# Designing a nanobody against a Kyrpidia FeS cluster biogenesis protein

An aspartate, flanked by two more acidic residues, is the landmark of this site on an FeS cluster biogenesis domain-containing protein from Kyrpidia. Nearby lie a helix bearing tyrosine and leucine, and an accessible stretch of β-strand.

Target sequence: MTVSPEARRYILDLARAEERPWHGVRLQVIPGCGGLRFILSLDDPRPGDTEITASELTILADPFSATFLDELVVDYSAEEDDLTFRHPDSFGSSC

Starting nanobody sequence: QVQLQESGGGLVQPGGSLRLSCAASGTFHGLLFAGWYRQAPGKERELVASIRGEDNPKYAESVEGRFTISRDNVKNTLYLQMNSLKPEDTAMYYCRDKLTRSWGQGTQVTVSS

Folding the sequences together gives this model.
């Protein structure tokens, strides 16, 4: 899993606004229209999670989502003020 | 899953005003990390305004001073107040929750005499 420095900073900026305590960034992969959909949230570990470190971020994923982590690239678009997700088996846009 | 529903679009004369709303359901964060984007025919979708919790909002240069993004925590709703509308503001306007990467279906804004 690759998280660019800009994506890391963006995620940390969003996380600093969260008042609730959290342990890591949960990545959830859901089959969707035209491919895969990637969902981010702030969460604590759950039973069965895979936990990895990417660019000094703690990443949490359920068993299905964890199978996508090795080739996942997370970057940031300043023009859109948003994250981008790239994976060999996914589209870069939502339906 | 978050579900987003935009409303408030319509036809308005140049110089007029509209207020867009985006109602969100199914999120823990209530659009804390959200924004408005627009796409005109033949153009790429572009950022209009974004908000990160209670931090200062960001605006596209073309709308700064005319548009205001805001959020109602009780109603879990994101707003875009659009003043001094121009024909160049004509587009489909989309709400986005940035953590879940969810989009609404869009609401059309048309600025024409």
């Amino acid at each position: 899993m690759t998280v660019s420095p800009e994506a890391r900073r963006y995620i940390l900026d969003l996380a600093r606004a969260e008042e609730r305590p959290w342990h890591g960034v949960r990545l959830q992969v859901i089959p969707g229209c035209g491919g895969l959909r990637f969902i981010l949230s702030l969460d604590d570990p759950r039973p069965g999670d895979t936990e990895i470190t990417a660019s000094e971020l703690t990443i949490l994923a359920d068993p299905f989502s964890a199978t996508f982590l090795d080739e996942l690239v997370v970057d940031y678009s300043a023009e859109e003020d948003d994250l981008t997700f790239r994976h060999p088996d996914s589209f870069g846009s939502s339906c | 899953q978050v579900q987003l529903q935009e409303s408030g679009g319509g036809l308005v004369q140049p110089g007029g005003s509209l207020r867009l709303s985006c109602a969100a359901s199914g999120t823990f964060h209530g659009l804390l990390f959200a924004g408005w984007y627009r796409q005109a025919p033949g153009k790429e979708r572009e950022l209009v305004a974004s908000i990160r919790g209670e931090d200062n909002p960001k605006y596209a240069e073309s709308v700064e001073g005319r548009f205001t993004i805001s959020r109602d925590n009780v109603k879990n709703t994101l707003y875009l107040q659009m003043n001094s509308l121009k024909p160049e503001d004509t587009a489909m306007y989309y709400c986005r929750d940035k953590l879940t990467r969810s989009w609404g279906q869009g609401t059309q804004v048309t600025v024409s005499s």

Every structure and every effect on binding here is computed, not measured. Numbering is sequential along each chain and follows no antibody scheme. Each variant is made from the running best and compared with it. Mutated residues always belong to the nanobody, and the partners they touch belong to the target.

## 1. Positions 54 and 101

The first variant changes glutamate 54 to asparagine in CDR2 and arginine 101 to glutamine in CDR3. Glu54 has no steady partner, while Arg101 lies against Phe85. The variant is a better predicted binder and becomes the running best.

Gln101 packs against Arg37 and Phe38 and hydrogen-bonds to the Phe38 backbone, whereas Asn54 finds no lasting contact. A neutral amide plausibly suits the neighbourhood of the target's Arg37 better than another positive charge, although the mutations are not tested separately.

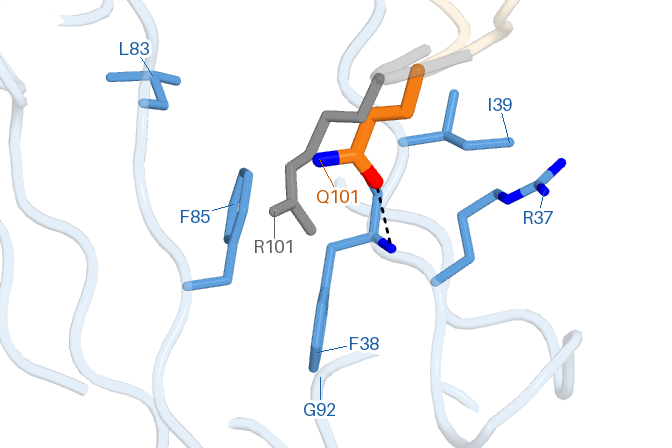
Arginine 101 to glutamine near the target's Arg37, Phe38 and Phe85, with the old side chain gray, the new one orange and target residues blue. In every panel, a dashed line is a polar contact in that particular model; only those that persist from model to model count as bonds in the text.

## 2. Position 98

In CDR3, Lys98 forms a salt bridge with Asp81, hydrogen-bonds to its backbone and leans on Asp82. Changing lysine 98 to glycine is predicted to impair binding, so lysine stays.

The complex cannot be placed with confidence. Glycine probably costs both a charge complementary to the acidic patch and some loop rigidity.

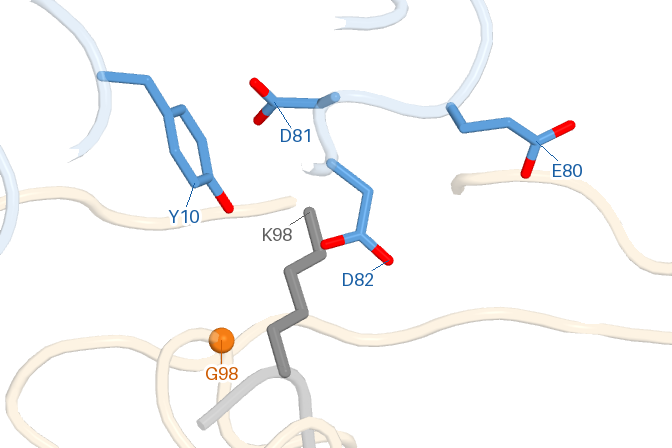
Lysine 98 to glycine beside the target's Glu80, Asp81 and Asp82.

## 3. Positions 54 and 99

This variant returns asparagine 54 to glutamate and changes leucine 99 to methionine in CDR3. Asn54 has no steady contact, and Leu99 rests on Leu14. It scores level with the running best and is not adopted.

Glu54 is again unengaged. Met99 keeps the Leu14 contact and makes a backbone hydrogen bond with Leu40, while the nanobody's Gln101 loses its bond to Phe38. One flexible hydrophobic side chain seems able to replace another here.

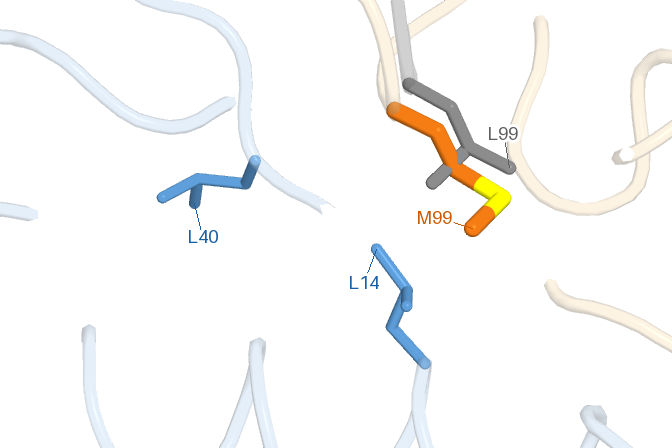
Leucine 99 to methionine, with the target's Leu14 and Leu40.

## 4. Positions 33 and 98

Next come phenylalanine 33 to arginine in CDR1 and lysine 98 to asparagine. Phe33 covers Tyr10, Asp13 and Leu14 on the helix, and Lys98 pairs with Asp81. The result is a far poorer predicted binder and is discarded.

No reliable arrangement emerges. Losing the aromatic packing, the salt bridge or both could be responsible.

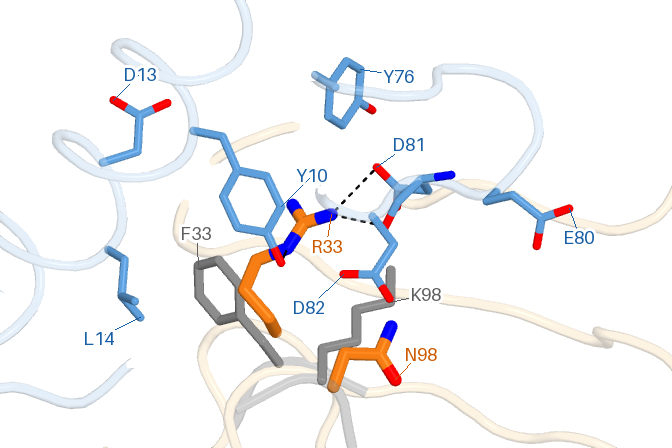
Phenylalanine 33 to arginine and lysine 98 to asparagine, near the target's Tyr10, Leu14 and Asp81.

## 5. Positions 32 and 50

Leu32 in CDR1 touches Ala17, and Ser50 in CDR2 hydrogen-bonds to Asp81. With leucine 32 to glutamate and serine 50 to lysine, the modelled interaction gets much weaker, and neither mutation is kept.

The docking is too uncertain to give contacts. Glutamate may be repelled by the target's Glu18 and Glu19, and lysine, despite its attractive charge, may be too long for the serine's place.

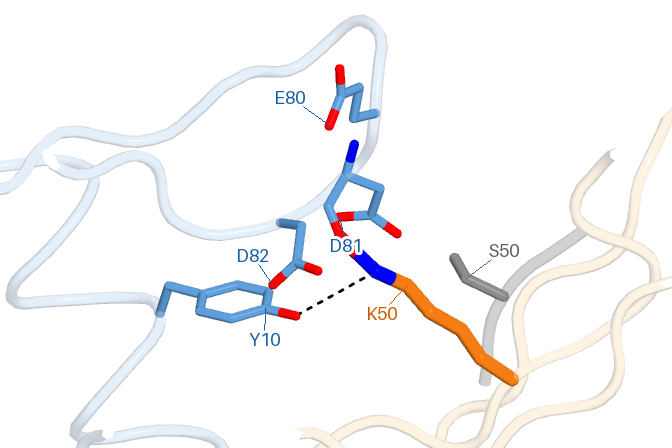
Serine 50 to lysine near the target's Tyr10, Glu80, Asp81 and Asp82.

## 6. Positions 32 and 98

Changing leucine 32 to tyrosine and lysine 98 to threonine alters the contacts with Ala17 and Asp81, respectively. The variant scores far below the running best and is dropped.

Again there is no dependable placement. Every replacement of Lys98 so far removes its charge and fares worse, although the bulky tyrosine may contribute here.

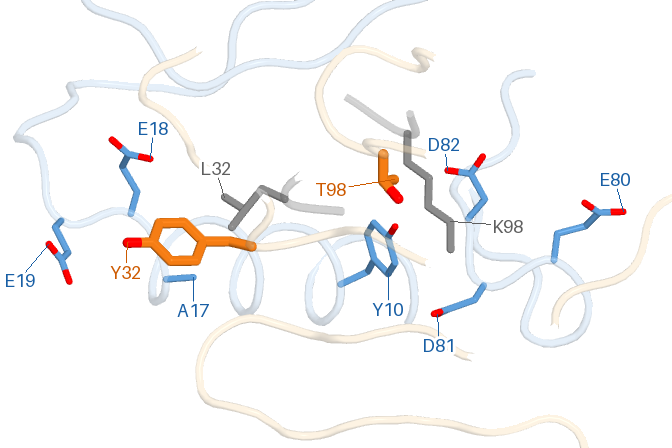
Leucine 32 to tyrosine and lysine 98 to threonine, with the target's Ala17, Glu18 and Asp81.

## 7. Position 33

The single mutation phenylalanine 33 to histidine replaces the ring lying on Tyr10, Asp13 and Leu14. This variant is expected to be a much stronger binder and takes over as the running best.

His33 packs against Tyr10, Leu14 and Asp81 and hydrogen-bonds to both Tyr10 and Asp81. The nanobody shifts: its CDR1 gains contacts around the target's Arg20, while its Tyr37 and Ser50 let go of Glu80 and Asp81. Imidazole likely suits this boundary between hydrophobic and acidic surfaces because it combines a flat ring with polar nitrogens.

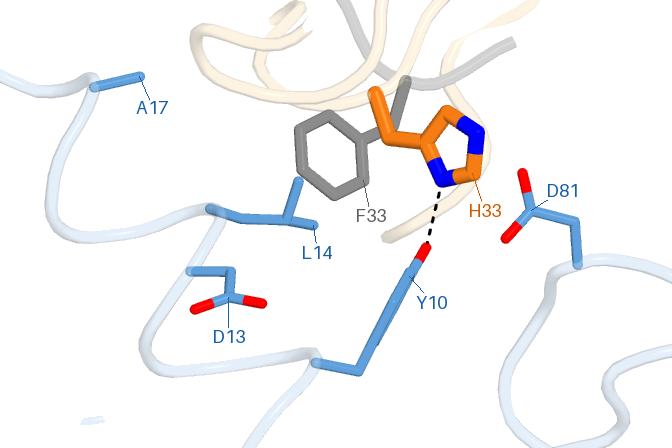
Phenylalanine 33 to histidine among the target's Tyr10, Leu14 and Asp81.

## 8. Positions 28 and 29

Two CDR1 neighbours change together, phenylalanine 28 to isoleucine and histidine 29 to asparagine. The Phe28 backbone hydrogen-bonds to Arg20. His29 bonds to Glu18 and the Pro21 backbone, and its packing includes Arg20, Trp22 and Leu42. The pair is predicted to improve binding and is carried forward.

Ile28 now lies on Ser41 and Asp43. Asn29 retains the Glu18 bond, packs against Ser41 and Leu42, and hydrogen-bonds to the Leu42 backbone. Smaller side chains apparently let CDR1 settle onto the strand, though the credit cannot be divided.

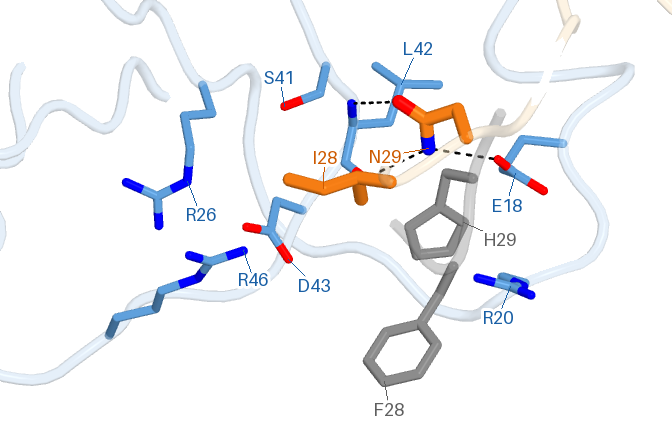
Phenylalanine 28 to isoleucine and histidine 29 to asparagine, near the target's Glu18, Ser41, Leu42 and Asp43.

## 9. Position 29

Asn29 links Glu18 with the strand at Ser41 and Leu42. Mutating asparagine 29 to glycine gives a far poorer predicted binder, so asparagine remains.

Gly29 reaches only Glu18, through its backbone, and the nanobody's Ile28 leaves Ser41 for Glu18, Trp22 and Leu42. The amide probably holds CDR1 in register with the strand.

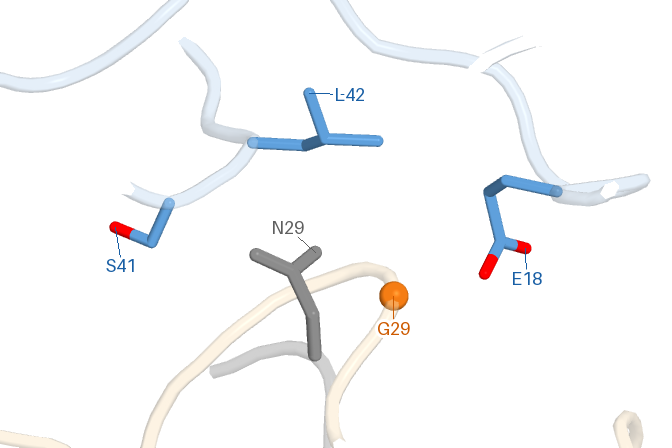
Asparagine 29 to glycine, with the target's Glu18, Ser41 and Leu42.

## 10. Positions 52 and 53

In CDR2, the mutations are arginine 52 to leucine and glycine 53 to glutamine. Arg52 packs on Tyr10 and Leu14, hydrogen-bonds to Tyr76 and forms a salt bridge with Asp81; Gly53 only grazes Ala17. The modelled interaction gets much weaker, leaving the running best unchanged.

No trustworthy binding geometry is found. Leucine cannot reproduce arginine's polar contacts, which is a likely cause, though glutamine may add to the loss.

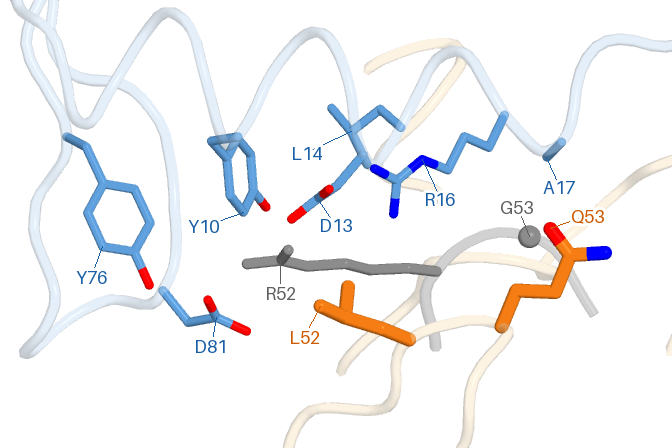
Arginine 52 to leucine and glycine 53 to glutamine, near the target's Tyr10, Ala17, Tyr76 and Asp81.

## 11. Position 57

Pro57 in CDR2 has no steady target contact. Changing proline 57 to threonine leaves predicted binding about the same, and proline is retained.

Thr57 also stays clear of the target. The nanobody's Leu32 loses its contact with Leu14, and its Arg52 the bond to Tyr76, at no evident cost.

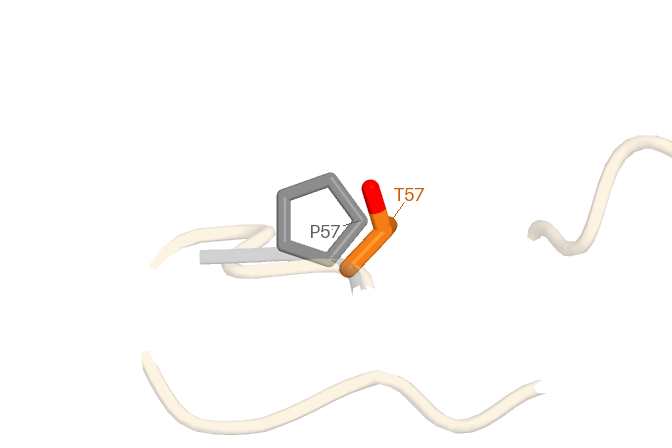
Proline 57 to threonine, with no target residue close enough to be drawn.

## 12. Positions 53 and 99

This variant combines glycine 53 to leucine with leucine 99 to phenylalanine. Gly53 skims Ala17, while Leu99 packs against Tyr10, Leu14 and Leu40 and shares a backbone hydrogen bond with Leu40. It scores about even with the running best, which stays.

Leu53 rests on Ala17, and Phe99 reaches Ile11, Leu14, Ser41 and Leu42. The backbone bond to Leu40 passes to the nanobody's Thr100, but its Ile28 leaves the strand and its Asn29 releases Glu18. Gains and losses may cancel.

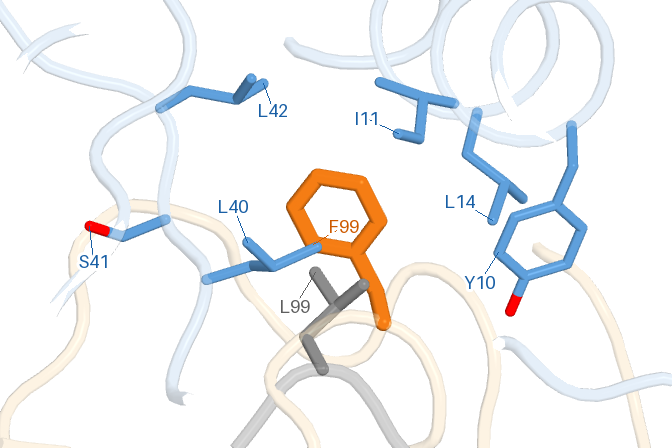
Leucine 99 to phenylalanine among the target's Ile11, Leu14, Ser41 and Leu42.

## 13. Position 28

Ile28 sits against Ser41 and Asp43. The variant with isoleucine 28 to serine is expected to be a weaker binder and is set aside.

Ser28 hydrogen-bonds to Arg20 instead, and the nanobody's Asn29 loses its Glu18 bond. A small hydroxyl seems a poor substitute for branched packing on the strand.

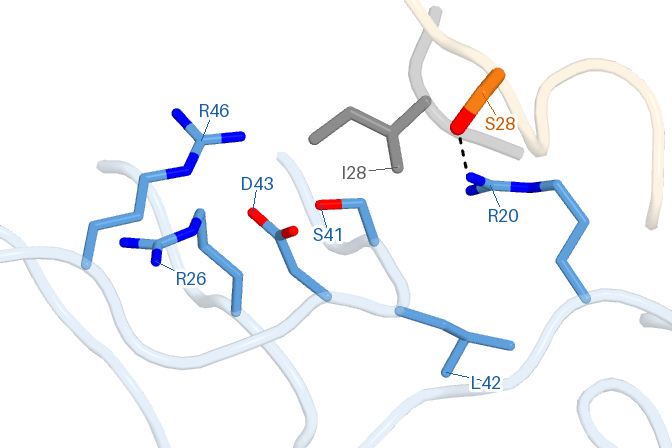
Isoleucine 28 to serine near the target's Arg20, Ser41 and Asp43.

## 14. Position 28

The same contact with Ser41 and Asp43 is altered by isoleucine 28 to tyrosine. This variant scores far below the running best, and isoleucine is kept.

Tyr28 packs on Arg20 and Leu42, with a backbone bond to Arg20. The nanobody's Asn29 loses Glu18, and its Leu32 moves from Leu14 and Ala17 to Leu42. Both a smaller and a larger residue thus disturb CDR1, suggesting that isoleucine's shape matters.

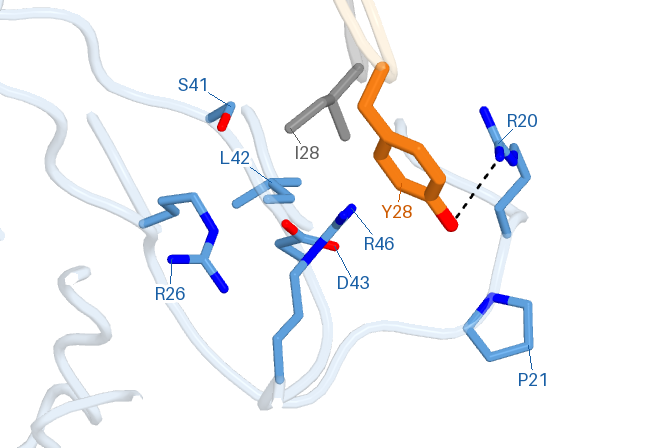
Isoleucine 28 to tyrosine, with the target's Arg20, Ser41, Leu42 and Asp43.

## 15. Positions 32 and 102

Here leucine 32 to tyrosine accompanies serine 102 to glutamine in CDR3. Leu32 nestles against Leu14, Ala17 and Glu18, and Ser102 hydrogen-bonds to Arg37. Together they are predicted to impair binding severely and are not retained.

Tyr32 keeps only Ala17, and Gln102 merely brushes Arg37 and Ile39. The nanobody shifts, pulling its Ile28 and Asn29 away from Ser41. Either larger side chain might force this movement.

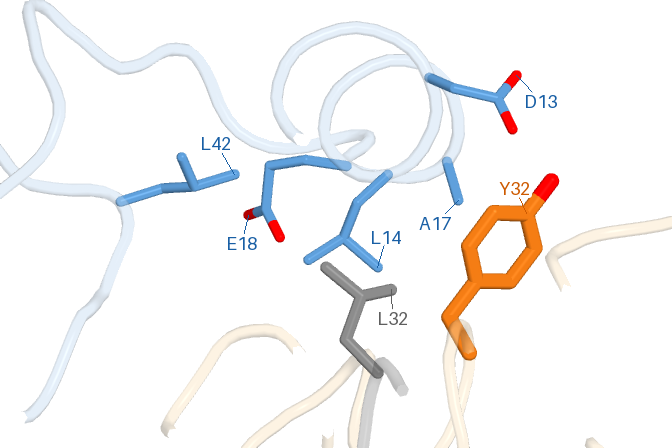
Leucine 32 to tyrosine near the target's Leu14, Ala17 and Glu18.

## 16. Position 33

His33 hydrogen-bonds to Tyr10 and Asp81 and also touches Leu14. Reverting histidine 33 to phenylalanine yields a much poorer predicted binder, so histidine stays.

Phe33 packs along Tyr10, Asp13, Leu14 and Ala17 but cannot form those hydrogen bonds. The nanobody's Tyr37 and Ser50 regain their earlier partners, while its Ile28 comes off the strand. This mirrors variant 7 and supports the inference that the ring nitrogens help position the whole binder.

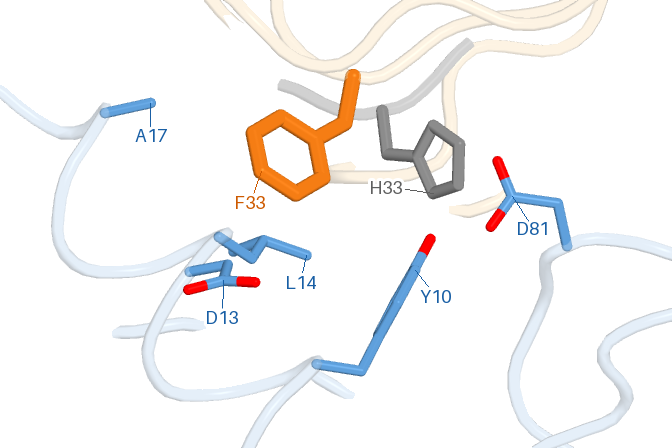
Histidine 33 to phenylalanine, with the target's Tyr10, Asp13, Leu14, Ala17 and Asp81.

## 17. Position 100

In CDR3, Thr100 packs against Ile39, and its backbone hydrogen-bonds to Arg37. With threonine 100 to glycine the modelled interaction gets weaker, and the mutation is dropped.

Gly100 makes only glancing contact with Arg37, Ile39 and Leu40. Threonine's β-branched side chain probably supplies packing and favours an extended backbone alongside the strand.

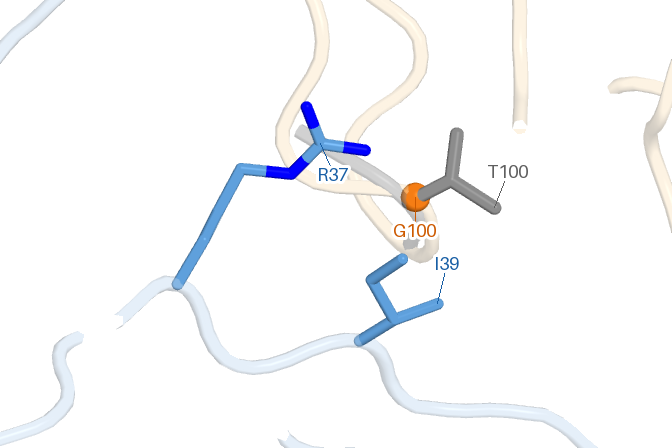
Threonine 100 to glycine beside the target's Arg37 and Ile39.

## 18. Positions 32 and 52

The mutations are leucine 32 to arginine and arginine 52 to tyrosine. Leu32 touches Leu14, Ala17 and Glu18, while Arg52 engages Tyr10, Leu14, Tyr76 and Asp81. The variant is expected to be a far weaker binder and is not adopted.

Arg32 forms a salt bridge with Glu19, and Tyr52 hydrogen-bonds to Tyr10 and Asp81. However, the nanobody shifts, its Ile28 leaves the strand and its Asn29 loses Glu18. The new polar contacts apparently fail to repay the displaced packing.

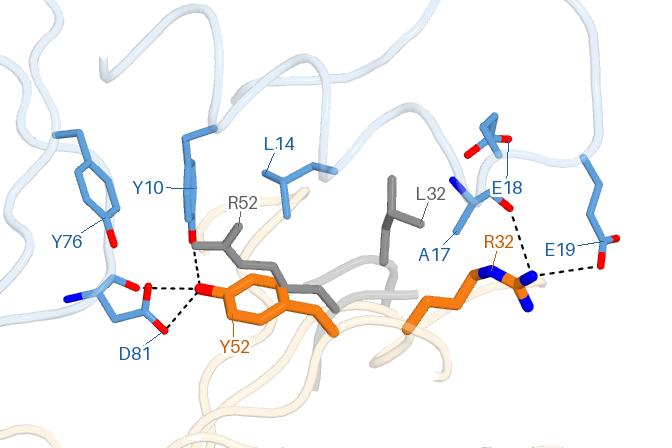
Leucine 32 to arginine and arginine 52 to tyrosine, near the target's Tyr10, Glu19, Tyr76 and Asp81.

## What this target wants from a binder

The overall best is variant 8, a far better predicted binder than the start, with a confidently modelled interface. It carries Ile28, Asn29, His33, Asn54 and Gln101.

Final nanobody sequence: QVQLQESGGGLVQPGGSLRLSCAASGTINGLLHAGWYRQAPGKERELVASIRGNDNPKYAESVEGRFTISRDNVKNTLYLQMNSLKPEDTAMYYCRDKLTQSWGQGTQVTVSS

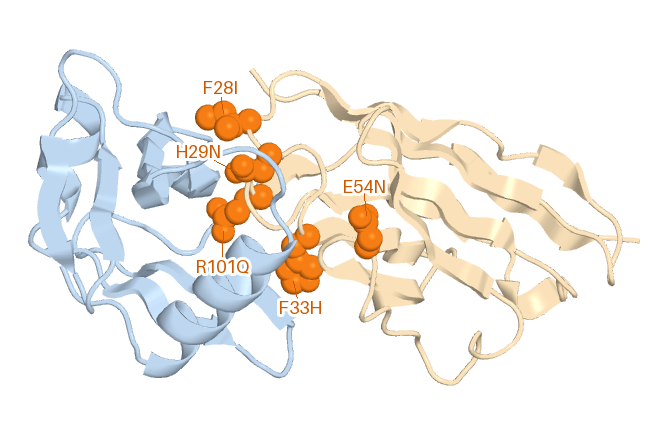
The final complex, with the target pale blue, the nanobody pale orange and the side chains that differ from the start as orange spheres.

At the target's Tyr10 and Asp81, the predictions favour a small hydrogen-bonding ring, the nanobody's His33. Around the acidic patch they favour basic side chains: the nanobody's Arg52 and Lys58 pair with Asp81, its Arg96 pairs with Asp82, and its Lys98 bonds to the Glu80 and Asp81 backbone.

Against the helix, they favour the nanobody's Leu32 and a hydrophobic residue at 99, where leucine, methionine and phenylalanine appear comparable. Along the strand, they favour branched side chains at nanobody positions 28 and 100 and amides at 29 and 101 that reach the target's backbone. Positions 54 and 57 seem to matter little.

The predictions argue against glycine at nanobody positions 29, 98 and 100, serine or tyrosine at 28, and phenylalanine at 33. With less certainty, because those mutations come in pairs, they also discourage charged or aromatic residues at 32 and replacing Arg52.